# An antibody meets the TRAM domain of RimO

Let us begin with an aspartate. It sits where a strand gives way to a loop, second in a run of four acidic residues on our target, the TRAM domain of the ribosomal protein uS12 methylthiotransferase RimO from Streptomyces avermitilis. Every structure and shift in binding here is a computational prediction, not an observation.

The target: EERVGETVHVLVESIDDEEGAVGRAEHQAPETDGQVLFTSGEGLTVGRMVEAKVVGTEGVDLVAEPLP

Our starting antibody Fv: VH: EVQLVESGGGLVQPGGSLRLSCAASGFTIRRRRMNWVRQAPGKGLEWVGEINSLGSYVTTHYAESVKGRFTISRDDSKNSLYLQMNSLKTEDTAVYYCARLRGGGIIGGPPKPGEAPWGQGTTVTVSS VL: DIVMTQTPLSLSVTPGQPASISCKSSQSLVNSNGRTKLNWVLQKPGQSPQRLIYEASNRDSGVPDRFSGSGSGTDFTLKISRVEAEDVGVYYCMQYRYGYTFGQGTKLEIK

Antibody residues carry HC or LC, for heavy or light chain, and are numbered sequentially along each chain. Unprefixed residues are the target's, so our aspartate is D17. CDR-H3 and the light chain surround it and its neighbours, while CDR-H1 and CDR-H2 cover the strands around L37, E58 and V63. We compare each mutant with the baseline, the best design so far.

## LC N31Y

LC N31, in CDR-L1, hydrogen-bonds to D17. With tyrosine here, predicted binding is about the same, and the baseline stays. The tyrosine lies against E18 and bonds to E42, but the D17 bond and the salt bridge from HC R100 to E19 disappear. Gains and losses seem to cancel.

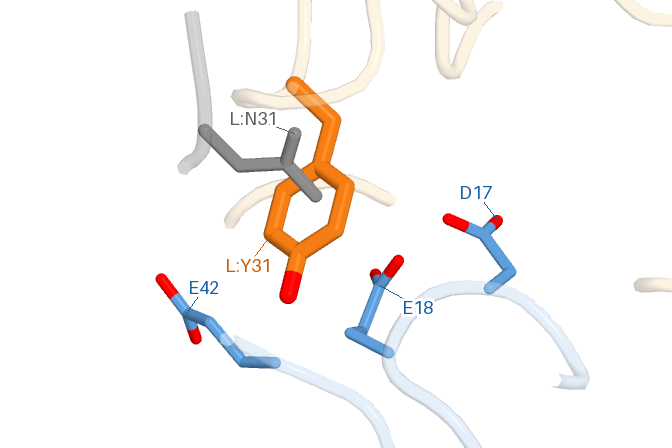
LC N31Y, with the old side chain gray, the new one orange, and target residues D17, E18 and E42 blue. Throughout, dashed lines are the polar contacts of just the one model drawn; only those that persist from model to model count as bonds in the text.

## HC R32H + HC S56Q + LC N33V

HC R32 grazes E19, HC S56 bonds to the T57 backbone, and LC N33 bonds to D17. Together, these changes are predicted to weaken binding greatly, so we drop them. The mutant cannot be placed reliably on the target. Valine's side chain cannot hydrogen-bond, which may matter, but we have no new contacts to judge by.

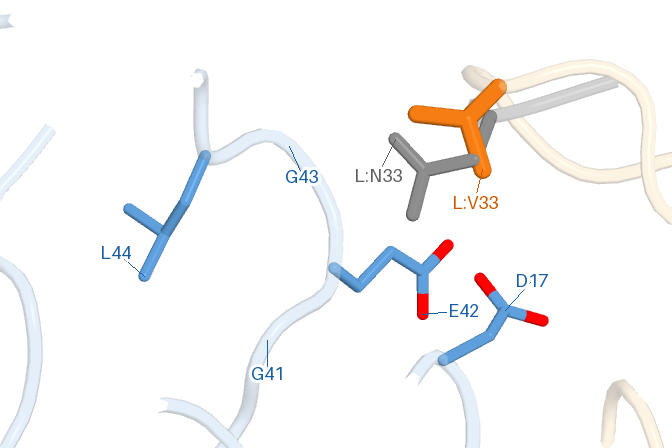
LC N33V laid onto the baseline pose, near D17, E42 and L44.

## HC G104K + HC I106T

In CDR-H3, HC G104 skims D16 and E18, and HC I106 rests on D16. The predicted effect is roughly neutral, and neither change is kept. Threonine hydrogen-bonds to D16, while lysine finds no lasting partner. Positive charge probably needs to be well placed to help.

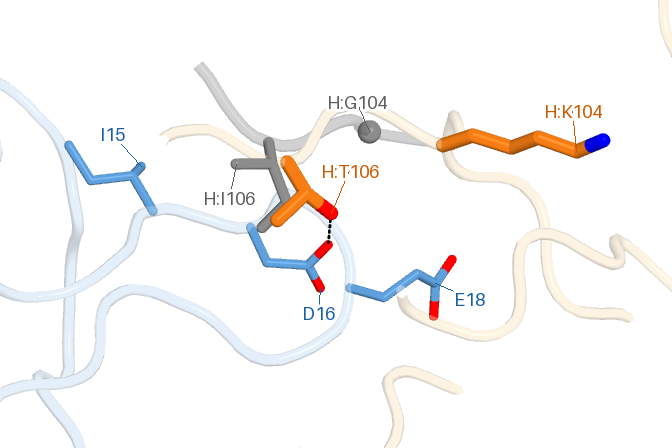
HC G104K + HC I106T beside I15, D16 and E18.

## HC N52F + LC R35N

HC N52, in CDR-H2, has no stable contact, and LC R35, in CDR-L1, leans on D17. This pair is predicted to strengthen binding and becomes the baseline. LC N35 now hydrogen-bonds to D17, HC F52 brushes E19 and T39, and CDR-L1 gains contacts with E42. A short amide may fit beside D17 better than an arginine that forms no salt bridge, though either change could be responsible.

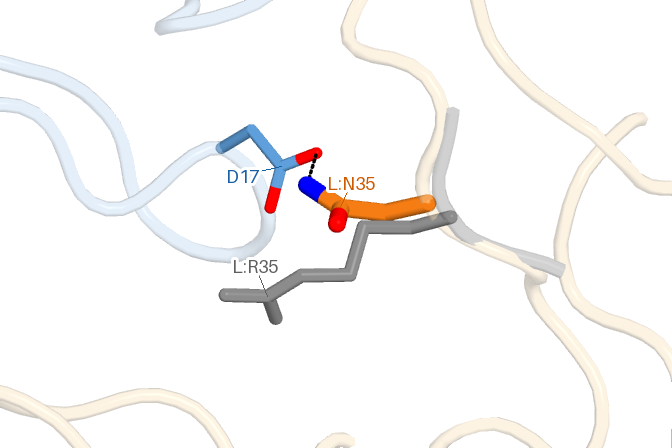
LC R35N next to D17.

## HC G55K + LC S32H + LC E55H

HC G55 bonds to E58 through its backbone, LC S32 bonds to E42 and G43, and LC E55 sits near the like charges of D17 and E18. Predicted binding is much weaker, and we keep the baseline. LC H55 does bond to D17, but the pose shifts. LC H32 lacks serine's hydrogen bonds, HC R31 loses its bridge to E58, and HC S56 loses its backbone pairing with T57. Perhaps the two small residues leave little room for bulk.

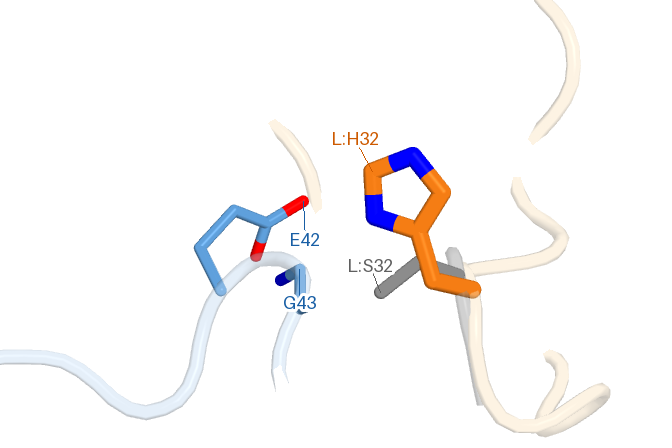
LC S32H near E42 and G43, with the old binder laid onto the new pose.

## HC R31M + LC N31D + LC N35H

HC R31, in CDR-H1, lies against L37 and forms salt bridges with E58 and D61. Both LC asparagines bond to D17. The combination is predicted to impair binding and is set aside. Methionine keeps only a contact with E58, and neither LC replacement bonds to D17. Losses on either chain could explain the result.

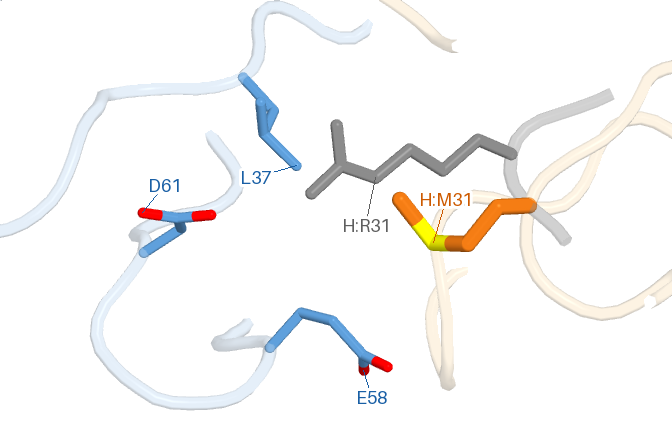
HC R31M among L37, E58 and D61.

## LC Y98G

LC Y98, in CDR-L3, makes no persistent contact with the target. Removing its side chain leaves predicted binding essentially unchanged, so the baseline stands. Glycine finds no partner either, suggesting that the ring contributes little here.

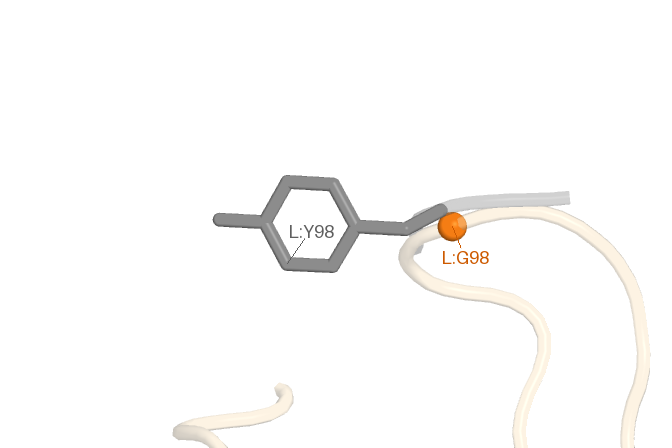
LC Y98G, with no target residue close enough to draw.

## HC I29F

HC I29, in CDR-H1, also lacks a regular partner on the target. Phenylalanine is predicted to improve binding, and we carry it forward. The ring makes no lasting target contact, while HC I107 gains one with V22 and LC N33 loses one with E42. The loop might be better supported, but the contacts do not explain the gain.

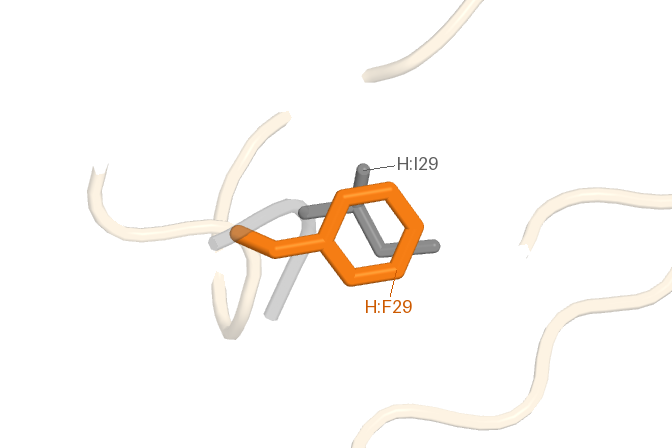
HC I29F, with no target residue in drawing range.

## HC R31M

On this baseline, HC R31 still touches L37 and bridges to E58 and D61. For methionine alone, the predicted effect is negative, so arginine stays. Methionine rests on E58 without either salt bridge, and HC G55 loses its bond to E58. Because the change is isolated, we can reasonably infer that this position needs charge as well as length.

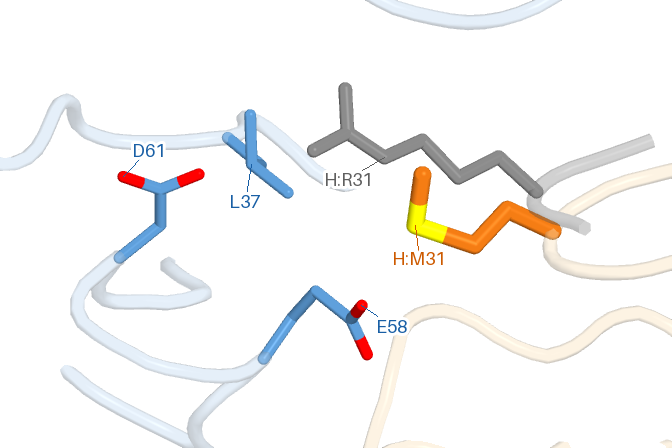
HC R31M as a single change, with L37, E58 and D61.

## HC G114K + LC Y96R + LC Y98G

LC Y96, in CDR-L3, only grazes E18, while HC G114 and LC Y98 have no settled contacts. Predicted binding is stronger, and all three changes enter the baseline. LC R96 lies along E18 and forms a salt bridge, HC R32 bridges to E19, and HC R33 bonds to E18 and E19. The other two new residues stay unengaged, so the arginine is the plausible contributor, though it is not tested alone.

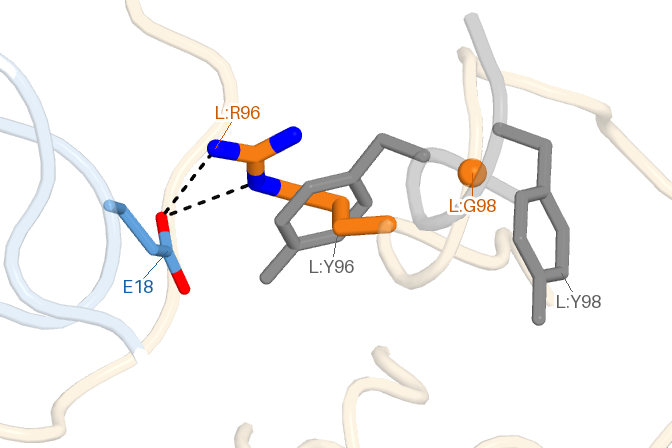
LC Y96R + LC Y98G, shown with E18.

## HC L54I + HC I106T + LC S32E

HC L54 sits against T39 and V63, HC I106 brushes I15, and LC S32 bonds to E42 and G43. This mutant is predicted to weaken binding, and we leave it behind. In a shifted pose, HC I54 trades T39 for L37 and HC T106 bonds to D16, but HC R31 loses its salt bridges. LC E32 also gives up serine's bonds, and its charge may be unwelcome near E42.

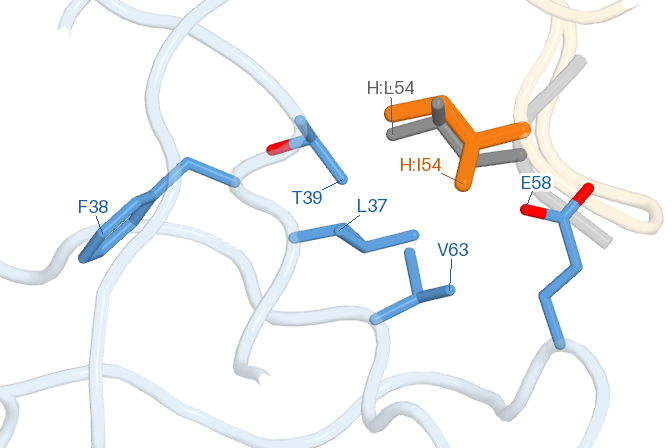
HC L54I near L37, T39 and V63.

## HC R30P + HC I106T + LC R96Y

HC R30 bridges to E58, LC R96 bridges to E18, and HC I106 just reaches I15. Here the predicted effect is negative, and the baseline holds. Threonine again bonds to D16, but proline and tyrosine forfeit the salt bridges. Losing those charges probably outweighs the gains, and proline may also constrain CDR-H1.

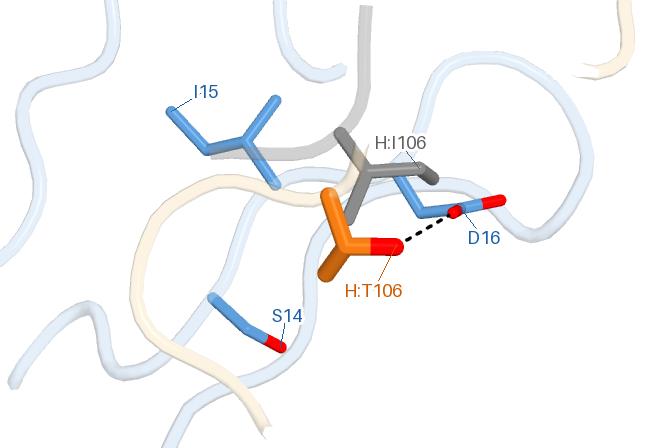
HC I106T beside S14, I15 and D16.

## HC L101G + LC S32R

HC L101, in CDR-H3, lightly touches E18, and LC S32 bonds to E42 and G43. The pair is predicted to impair binding severely and is discarded. LC R32 lies over E42 and G43 without a salt bridge. Meanwhile, HC R32 and HC R100 lose their bridges to E19, and HC R102 its bridge to D16. Glycine may loosen CDR-H3, or arginine may crowd CDR-L1.

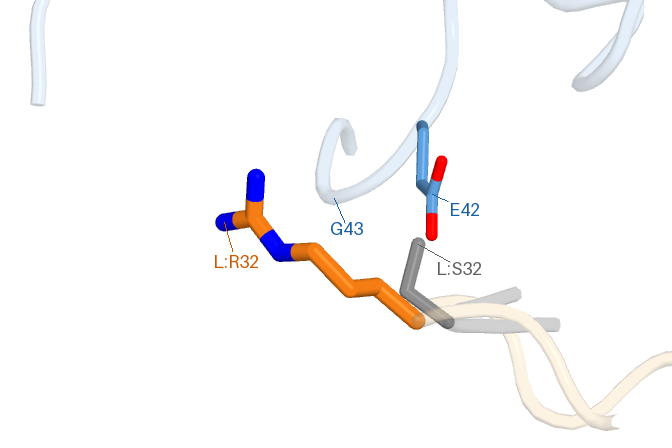
LC S32R against E42 and G43.

## HC R32H + LC N33A

HC R32 bridges to E19, while LC N33 touches E42 and bonds to the L44 backbone. With both replaced, predicted binding is weaker, so we keep neither change. Histidine has no stable partner, alanine settles against D17, and HC R33 loses its bonds to E18 and E19. The shorter side chains seem unable to sustain this polar network.

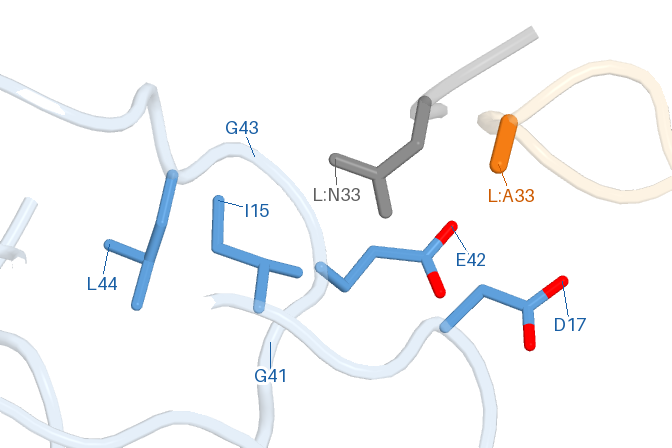
LC N33A near D17, E42 and L44.

## LC S32G + LC N33D + LC R97D

All three original residues meet E42: LC S32 by a hydrogen bond, LC N33 by packing, and LC R97 by a salt bridge. The changes are predicted to weaken binding and go no further. Glycine only skims the target loop, and both aspartates sit close to E42. Repulsion in place of attraction is a likely cause.

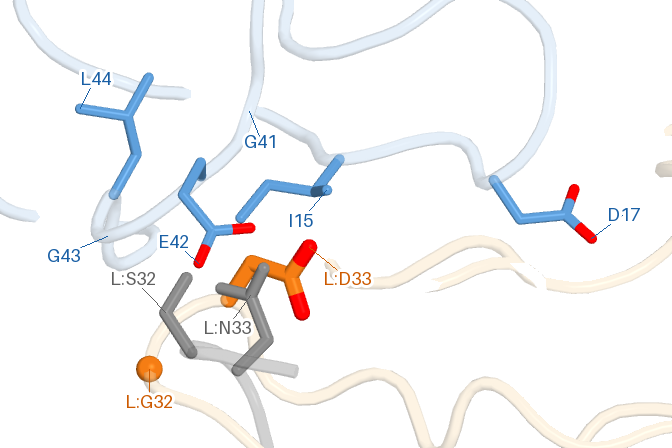
LC S32G + LC N33D beside E42, G43 and L44.

## HC G55N + HC R102N

The HC G55 backbone bonds to E58, and HC R102 bridges to D16 and E19. The predicted effect is strongly negative, leaving the baseline in place. HC N102 hydrogen-bonds to E19 but offers no charge. HC N55 bonds to the T57 backbone, while HC S56 loses its own bonds there. Either disruption could be costly.

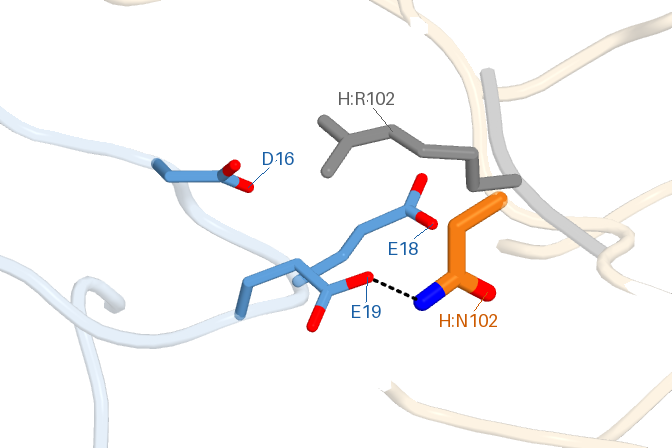
HC R102N with D16, E18 and E19.

## LC N31Q + LC S32M + LC R96Y

LC N31 bonds to D17, LC S32 bonds to E42 and G43, and LC R96 bridges to E18. Predicted binding is far weaker, and this mutant is not kept. The replacements make glancing contacts at most, and HC S56 loses its bonds to T57. Removing these polar links together probably unsettles both chains.

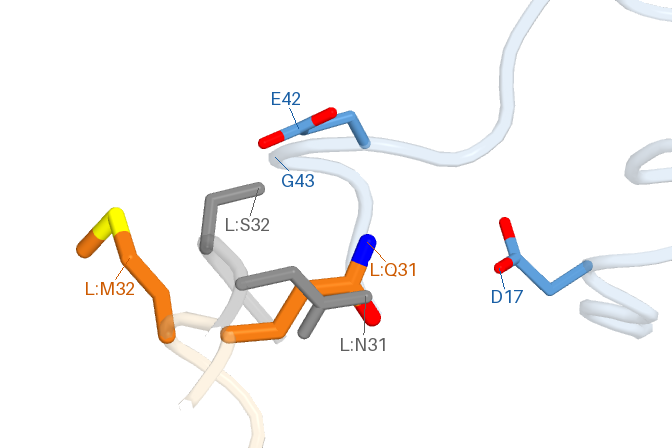
LC N31Q + LC S32M near D17, E42 and G43.

## HC I29F + HC N52F + HC G114K + LC R35N + LC Y96R + LC Y98G

These changes give the best design overall. Its predicted binding is much stronger than the starting antibody's, with moderate confidence in the modelled interface.

Its sequence: VH: EVQLVESGGGLVQPGGSLRLSCAASGFTFRRRRMNWVRQAPGKGLEWVGEIFSLGSYVTTHYAESVKGRFTISRDDSKNSLYLQMNSLKTEDTAVYYCARLRGGGIIGGPPKPKEAPWGQGTTVTVSS VL: DIVMTQTPLSLSVTPGQPASISCKSSQSLVNSNGNTKLNWVLQKPGQSPQRLIYEASNRDSGVPDRFSGSGSGTDFTLKISRVEAEDVGVYYCMQRRGGYTFGQGTKLEIK

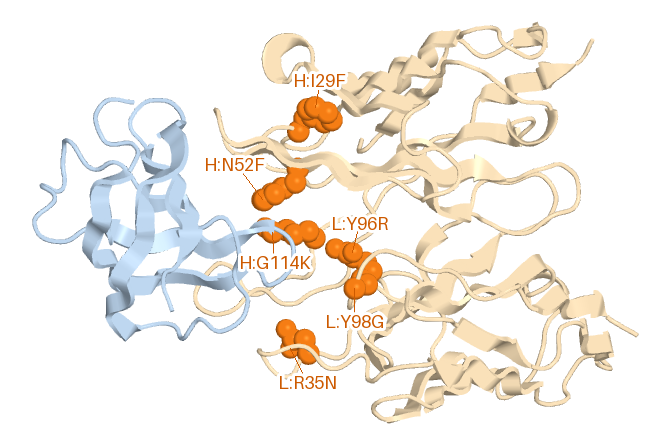
The whole final complex, with the target pale blue, the binder pale orange, and side chains that differ from the start as orange spheres.

So what does this target want? The predictions favor arginines that reach its acids: HC R30 and HC R31 around E58, HC R32, HC R100 and HC R102 around E19, LC R96 at E18, and LC R97 at E42. The evidence is cleanest for HC R31, which also reaches D61.

They also favor compact polar side chains in CDR-L1, with LC N31 and LC N35 facing D17, and LC S32 and LC N33 facing the E42 loop. In CDR-H2, the favored design keeps HC G55 and HC S56 small beside T57 and E58, while hydrophobic HC L54 and aromatic HC Y57 cover T39 and V63. HC F29 is predicted to help without steadily touching the target.

The predictions argue against stripping out engaged arginines, placing acids near E42, and enlarging LC S32 or HC G55, though most of those warnings come from combined changes. Above all, they favor charges that find a partner while the surrounding hydrogen bonds stay intact.